Finding chemistry that fits a greasy, charged site on 3-isopropylmalate dehydratase

Our target is 3-isopropylmalate dehydratase from Betaproteobacteria, perhaps one domain of it. The site poses a mixed problem. Target residues I155, L164, I165, L168, W174 and F176 offer greasy surface, while E81, R102, R106 and E154 bring charge, and N107, N110 and N111 want polar partners. A binder must cover the first group without stranding the others.

The target's sequence: MEVYQVSSTNLIQLSGKAFVLGDHINTDLHCSSKYLPGKDALYVSKIAFEQASPGFANRVHELGGGILVAGENFGINSSREQATHILLLMNIRVILAKSFGRQFFRNAINNGIAVLECDTSQILEGEDLAIDFYAGTVVSSSGLRLQAKPLPPEIMKIVELGGLIPFLQKHPDWSFPA

The binder is a 65-residue minibinder, and this first version is our baseline: GVEYEVFDIPASELDEFLDEYGDLELSEKNVDGIRILDSVDDEDLFLAVEYDEATGRARVLILRI

Folding the sequences together gives this model.
Amino acid sequence: MEVYQVSSTNLIQLSGKAFVLGDHINTDLHCSSKYLPGKDALYVSKIAFEQASPGFANRVHELGGGILVAGENFGINSSREQATHILLLMNIRVILAKSFGRQFFRNAINNGIAVLECDTSQILEGEDLAIDFYAGTVVSSSGLRLQAKPLPPEIMKIVELGGLIPFLQKHPDWSFPA
Amino acid sequence: GVEYEVFDIPASELDEFLDEYGDLELSEKNVDGIRILDSVDDEDLFLAVEYDEATGRARVLILRI
């Protein structure tokens, strides 16, 4: 049985290296076992996004994780929740993109991945990013200062606790703490 | 802000309750009796359901961004 739960993460402020992809990334294709029968999530995590950016998974694993940066429509035509599990195995807990496929956006939040929409066009591969999730600010080592629309605080609490189910387990009456 | 509502209903009424939220797909994940439901038509809608077999009741979370 595959479990998509993750440990809680402090997301008030996070920094990491940028790993850049392009537009229209289909995560069913690039980050799931949909077209790889018999392969598990761990296998896929070692080759994820290879066709979109050769060596992507290796570079992420060498650094022990990072921030995925994409263009338009990250996760378009993508429905597989497994993609979020694979991203977490790669220690990718934050994605910046110009826009997201709507189902991927929900899957990410439900599984404890922070998703922010901003103008990612000038973010460079390998640079350091610092993100303040409640202010929605992104600052890069190349001198960029970007303003994203922050996720609602309620959603950020869900993401901080590793997704919707871990959040509900932490709050057994299911009330949202003030 | 978001809409955040929790309902406690008899489990026998759960299917009828959920009908007002359109087409829902059950997640394959079940953690301690909590399941996520994916709305086909409303991607701003987050749902979770918990069954309590001993009491015959269910809880439903409705969260809408």

Structures and outcomes alike are computed; no measured affinity stands behind them, so every verdict on binding is a prediction.

The first mutant carries Y4W, D38F, A48E and L61R. In the baseline, binder Y4 rests on target F167, W174 and F176 and hydrogen-bonds to the backbone of W174. L61 covers L164, L168 and W174; A48 grazes the same three, and D38 grazes R106, N107 and N110. Computed for these four together: far weaker binding to the target. The baseline stands. The mutant cannot be placed reliably, so its new contacts are unreadable. Charge at 48 and 61, facing greasy residues, is a plausible cause.

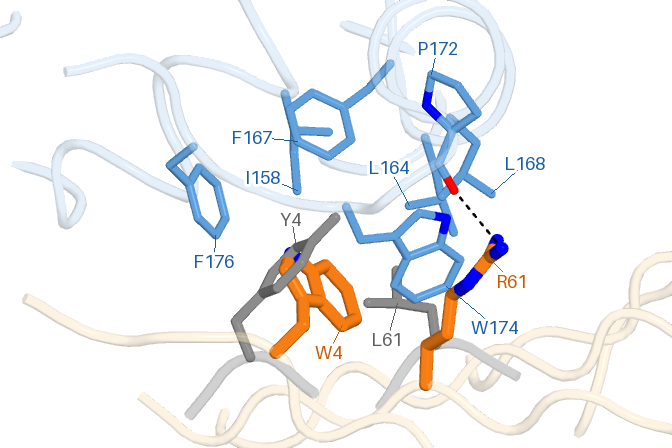
Y4W and L61R, with target residues including L164, L168, W174 and F176; the old side chain is gray, the new one orange and the target blue. Throughout, dashed lines are the polar contacts of just the one model drawn; a bond that most other predictions lack is treated as absent in the text.

Next come K29N, F46Y, V49I and R59Y. K29 sits lightly by target E81, and V49 by W174. F46 lies against R106, I109 and N110, while R59 covers W174 and hydrogen-bonds to the backbone of P172. Given this set, the model would expect binding that is greatly diminished, and the baseline is kept. Again there is no trustworthy pose to read. Losing arginine's charged side chain at 59 may contribute.

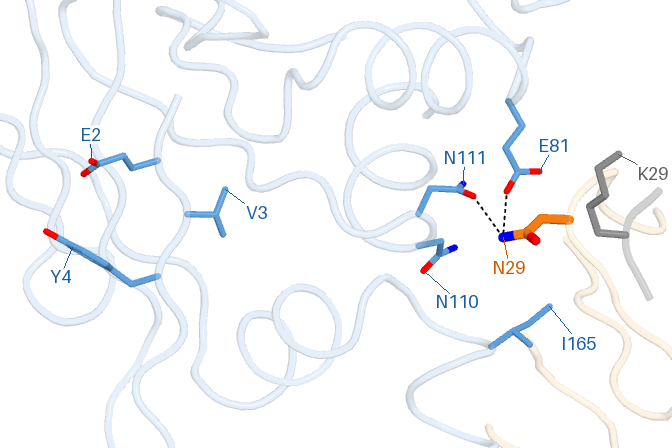
K29N, with target residues E81, N110, N111 and I165 among those drawn.

The third mutant combines I36L, R59F and L63M. I36 touches target N110, L164 and I165; L63 touches I155; R59 has the contacts just described. The trio, compared with the baseline, is predicted to reduce affinity for the target greatly, so nothing carries forward. L36 keeps all three of its neighbours, and M63 moves to I158 and F176. F59 still covers W174 but drops the hydrogen bond to P172, as phenylalanine has no polar group to make it, which is a likely cost.

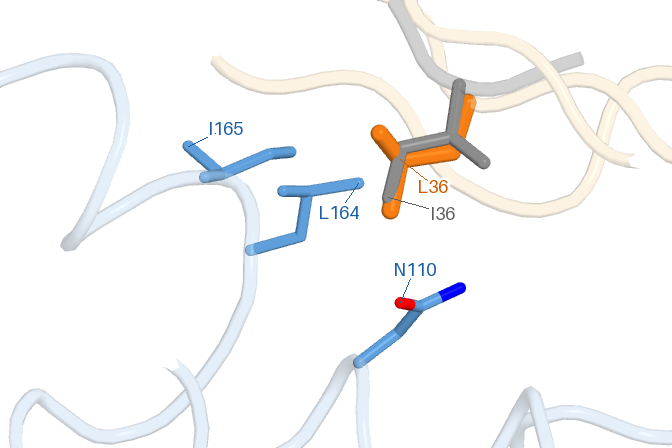
I36L, with target residues N110, L164 and I165.

Now K29L, I34L and F46I. K29 grazes E81, I34 covers I165, L168 and W174, and F46 spans R106, I109 and N110. This mutant yields a binder that, by prediction, grips the target about as firmly as the baseline, which therefore stays. L29 now reaches N110, N111 and I165, L34 keeps its three partners, and I46 retains only R106. New greasy contact at 29 may offset what is lost at 46.

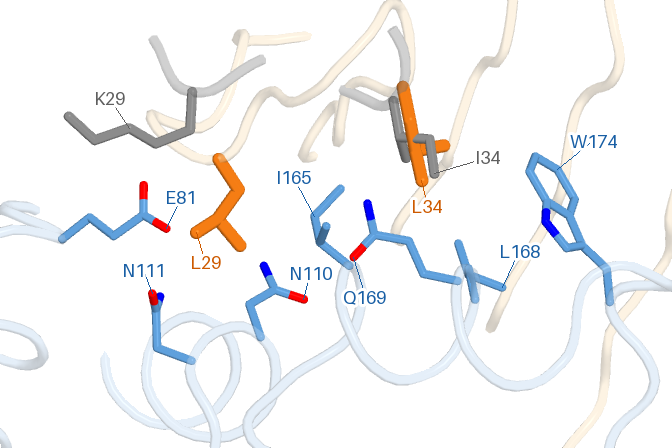
K29L and I34L, with target residues including E81, N110, I165, L168 and W174.

I34Y, F46E and L61I follow, at three positions whose baseline contacts we have met. Computed for this mutant: far weaker binding to the target. We return to the baseline. Y34 adds Q169 to its old contacts, while I61 loses L164. E46 hydrogen-bonds to N110 but gives up R106 and I109. Trading a greasy ring for a charge at 46 probably hurts, though the three substitutions cannot be separated.

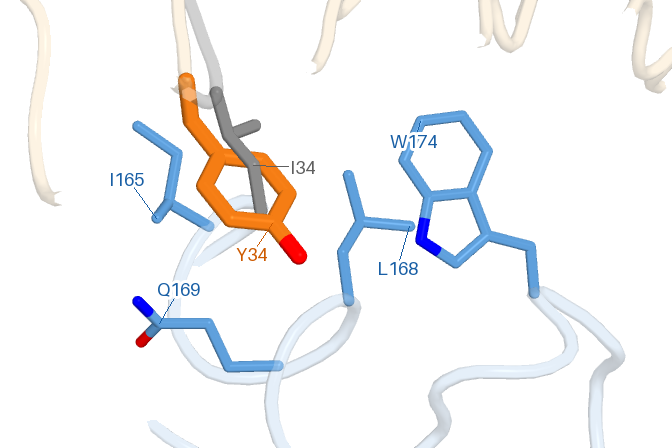
I34Y, with target residues I165, L168, Q169 and W174.

The next mutant has E43R, L45D, F46L and L61R. E43 rests on target R102, and L45 makes a backbone hydrogen bond to R106; F46 and L61 are as before. Given these four, the model would expect binding that is much diminished, and the baseline holds. R61 forms a salt bridge with D173, yet loses L164. R43 touches R106 only through its backbone, D45 merely grazes R106, and L46 keeps R106 alone. One likely penalty is a positive charge at 43 close to two target arginines.

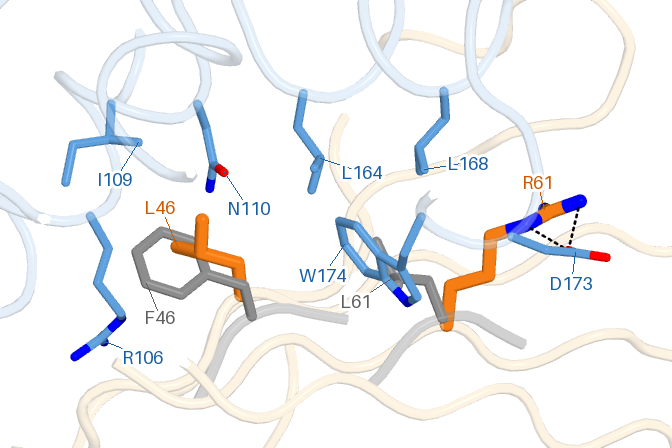
F46L and L61R, with target residues including R106, I109, L168, D173 and W174.

Consider L47Y, R59A, V60T and L61Q. L47 grazes target L164 and V60 grazes W174, while R59 and L61 do the heavier work already described. This set, compared with the baseline, is predicted to reduce affinity for the target severely. The baseline remains, and the mutant's pose is too uncertain to show new contacts. A59 has no side chain able to replace arginine's hydrogen bond, and Q61 puts a polar group against greasy surface; either could matter.

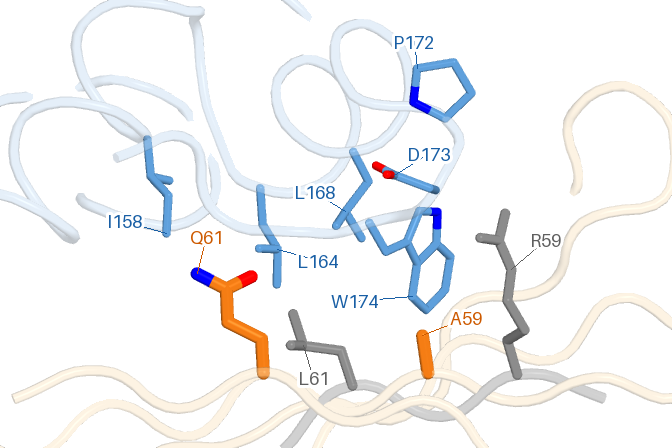
L61Q and R59A laid onto the earlier design's pose, with target residues including L164, L168, P172 and W174.

E43K, F46N and L47K come next. E43 lies on R102, F46 on R106, I109 and N110, and L47 only skims L164. This mutant yields a binder that is predicted to grip the target far less firmly than the baseline, so it is set aside. K43 still touches R102 and adds a backbone hydrogen bond to R106. N46 hydrogen-bonds to N110 but loses I109, and K47 has no lasting contact. Like charges at 43 and R102 probably repel.

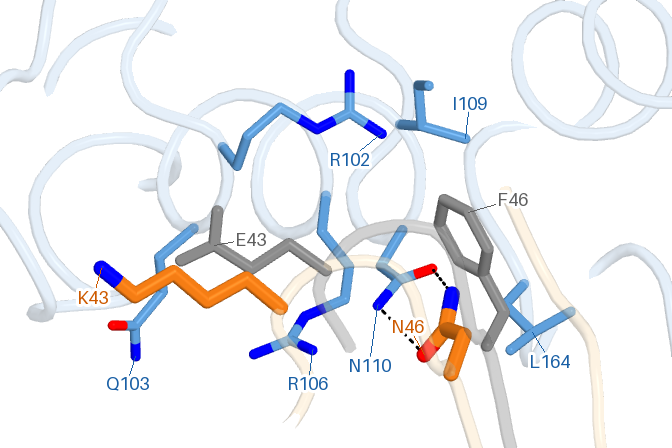
F46N and E43K, with target residues including R102, R106, I109 and N110.

D38W, L45D, R59W and V60W bring in three tryptophans. In the baseline D38 and V60 are peripheral, L45 has its backbone bond to R106, and R59 holds P172 and W174. Computed for the four: far weaker binding to the target. The baseline survives, and no reliable pose shows where the new side chains go. Replacing arginine's charge with a large ring at 59 is one possible cost.

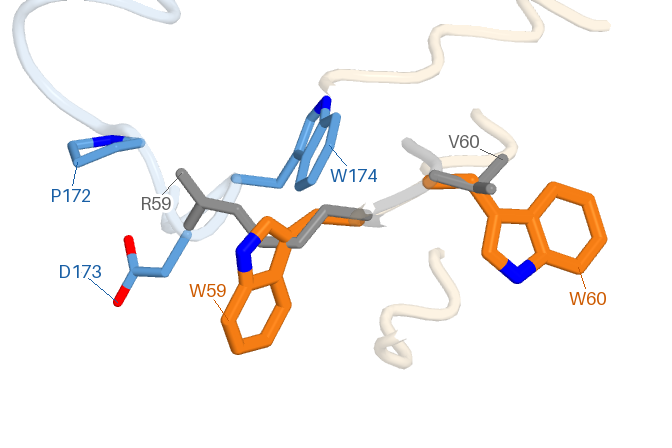
R59W and V60W, with target residues P172, D173 and W174.

Here we take K29I, V31N, E43Y and V60F. K29 grazes E81, V31 rests on I165, E43 rests on R102, and V60 grazes W174. Given this mutant, the model would expect binding that is about unaltered, and the baseline is retained. I29 now lies against E81, N31 loses lasting contact, and F60 changes little. Y43 covers R102, Q103 and R106; that broader contact may make up for the loss at 31.

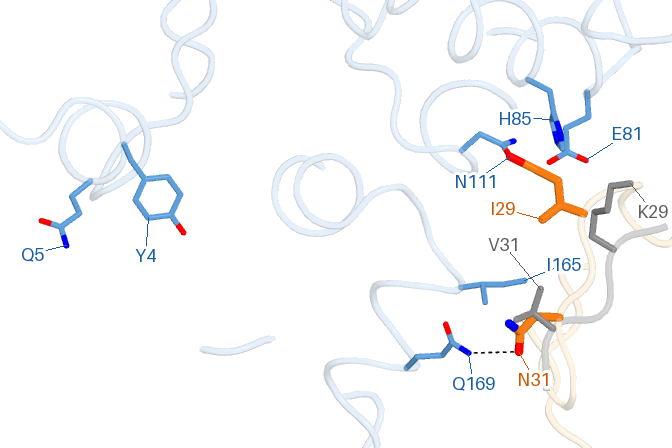
K29I and V31N, with target residues including E81, N111, I165 and Q169.

The next mutant has I34V, E43A, L45Y and V49A. I34 covers I165, L168 and W174; E43 touches R102, L45 bonds to R106 through its backbone, and V49 skims W174. The set, compared with the baseline, is predicted to reduce affinity for the target greatly. The baseline stays. V34 keeps only W174, A43 loses R102, and Y45 merely grazes R106. The smaller side chain at 34 likely covers too little greasy surface.

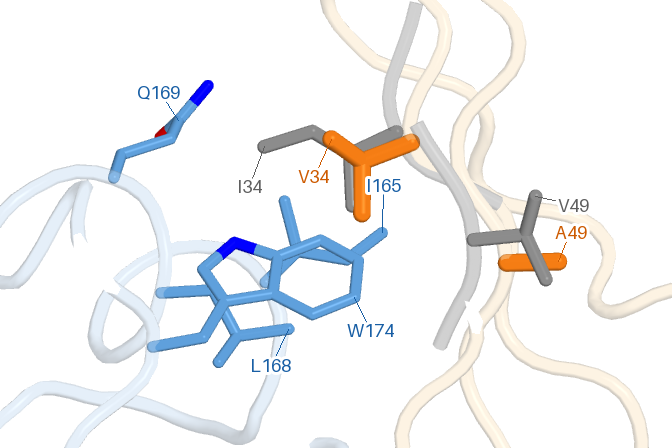
I34V and V49A, with target residues I165, L168, Q169 and W174.

K29R, V31W and I36V are three substitutions on the side facing E81 and I165. K29 grazes E81, V31 meets I165, and I36 meets N110, L164 and I165. The mutant yields a binder that, by prediction, grips the target less firmly than the baseline, which we keep. Yet R29 gains hydrogen bonds to H85 and N111, and W31 adds Q169. V36, being smaller, loses N110, but these contacts do not really explain the drop.

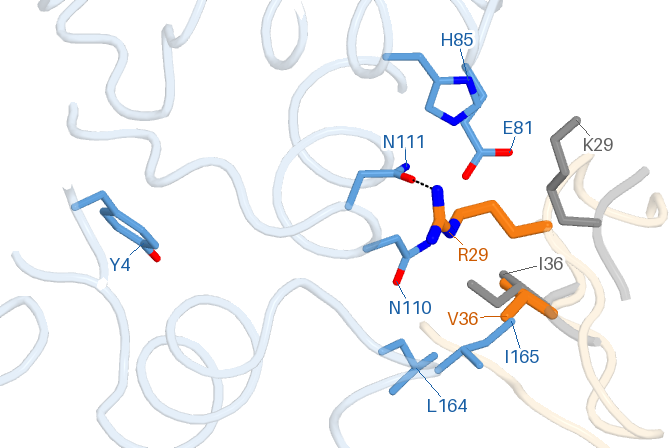
K29R and I36V, with target residues including E81, H85, N110, N111 and I165.

With V31T, L47F and L61S, we revisit V31 against I165, L47 skimming L164, and L61 over L164, L168 and W174. Computed for this mutant: far weaker binding to the target. Once more the baseline is unchanged. T31 and F47 have no lasting contact, and S61 keeps only W174. A small polar side chain at 61 probably leaves greasy surface uncovered.

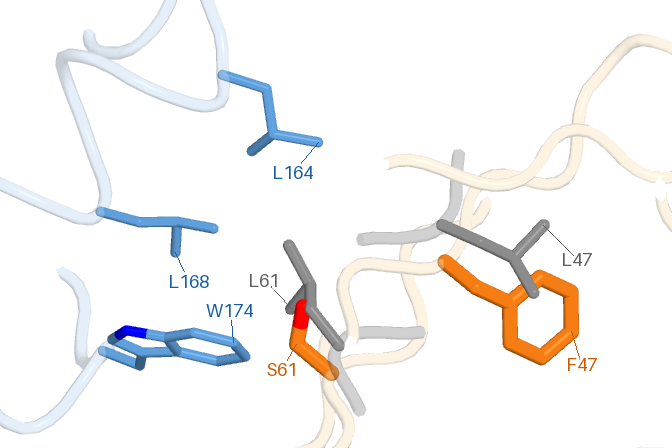
L61S and L47F, with target residues L164, L168 and W174.

D38L, S39N and F46I touch the R106 region. D38 grazes R106, N107 and N110; S39 gives R106 a backbone hydrogen bond; F46 packs against R106, I109 and N110. Given these substitutions, the model would expect binding that is improved, and all three enter the new baseline. L38 now lies on Q103 and R106, N39 keeps the backbone bond, and I46 keeps R106 and N110. The fuller contact from L38 is a plausible help, though the three arrive together.

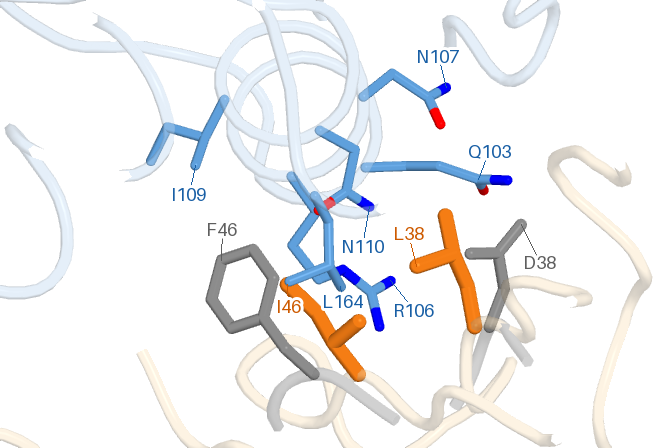
F46I and D38L, with target residues including Q103, R106, N107 and N110.

On that baseline we place V2S, I34L, I36F and L63M. V2 now rests on E154 and I155, I34 on I165 and W174, I36 on L164 and I165, and L63 on F176. The mutant, compared with the baseline, is predicted to reduce affinity for the target greatly, so it is dropped. S2 loses I155, L34 only grazes Q169, F36 loses L164, and M63 adds E154. Less greasy contact at several positions is the likely trouble.

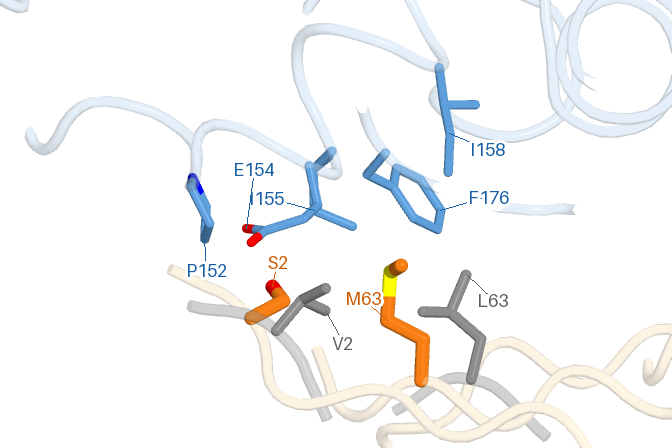
L63M and V2S, with target residues P152, E154, I155, I158 and F176.

Next are V31A, I34L, N39S and L45I. V31 has no lasting contact in this baseline, I34 covers I165 and W174, and N39 and L45 each make a backbone hydrogen bond to R106. This mutant yields a binder that is predicted to grip the target more firmly than the baseline, and all four substitutions carry forward. L34 adds L168 to its partners, A31 remains free of contact, and S39 and I45 keep their backbone bonds. Leucine's added greasy contact may help, but no mutant isolates it.

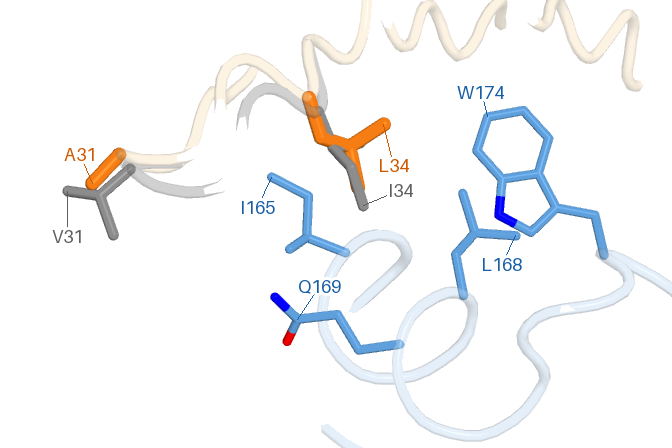
I34L and V31A, with target residues I165, L168, Q169 and W174.

Finally, L26M, N30Q, R59Y and I65V. L26 grazes E81, N30 rests on I165, R59 holds P172 and W174, and I65 meets F105, R106 and I155. Computed for this set: far weaker binding to the target. The baseline stands. V65 actually gains I109 and a backbone bond to R102, but Q30 only grazes I165 and Y59 loses the hydrogen bond to P172. That lost polar contact is a reasonable suspect.

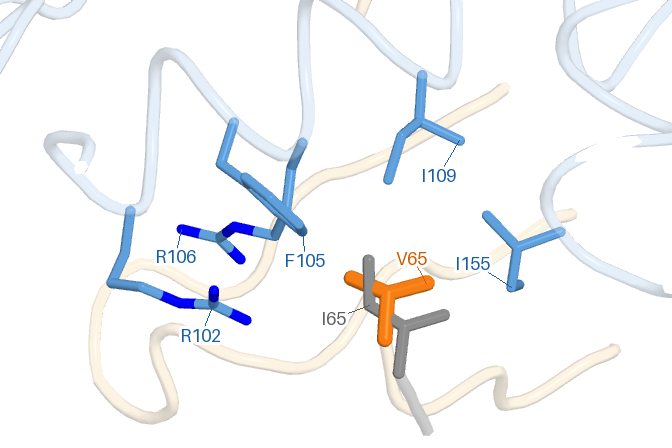
I65V, with target residues R102, F105, R106, I109 and I155.

So the best design is the baseline we end with, predicted to bind far better than the one we began with. It differs by V31A, I34L, D38L, L45I and F46I: GVEYEVFDIPASELDEFLDEYGDLELSEKNADGLRILLSVDDEDIILAVEYDEATGRARVLILRI

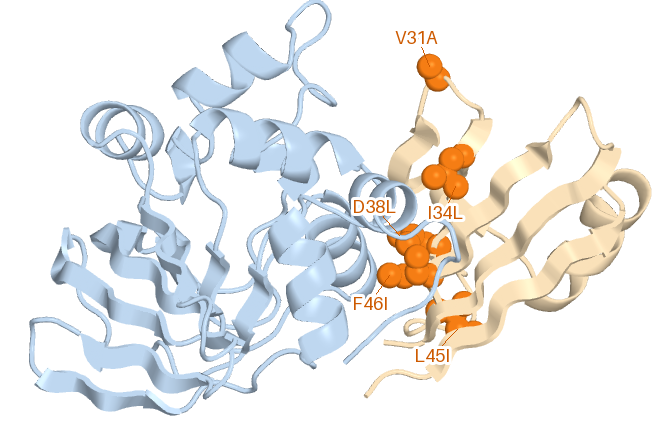
The whole final complex, target pale blue and binder pale orange, with the side chains that differ from the start as orange spheres.

What does this target want? The predictions favor a greasy core: leucine at 61 over L168, W174 and F176, isoleucine at 36 on L164 and I165, and leucine at 63 on F176. Every replacement tried at these three scored worse, though always in company. Leucine at 34 suits I165, L168 and W174 in the final design, but it also appears in a mutant that failed, so its setting matters.

Around R106, leucine at 38 and isoleucine at 46 fit well; the larger rings tried at 38 came only in poor mutants. Positions 39, 42 and 45 reach R106 through their backbones, so side chains matter there less directly, but aspartate at 45 appears only in losing sets.

Keep arginine at 59, which pairs a hydrogen bond to the backbone of P172 with cover for W174; all its replacements fell in far weaker sets. Keep glutamate at 43, which forms a salt bridge with R102 in the final model. Tyrosine there was tolerated, while lysine and arginine came only with losses. Polar S27 and E28 suit N107, N110, H85 and N111.

Above all, avoid placing charged or small polar side chains against the greasy patch. Because the substitutions came in groups, treat each of these as a lead to test singly, not a settled rule.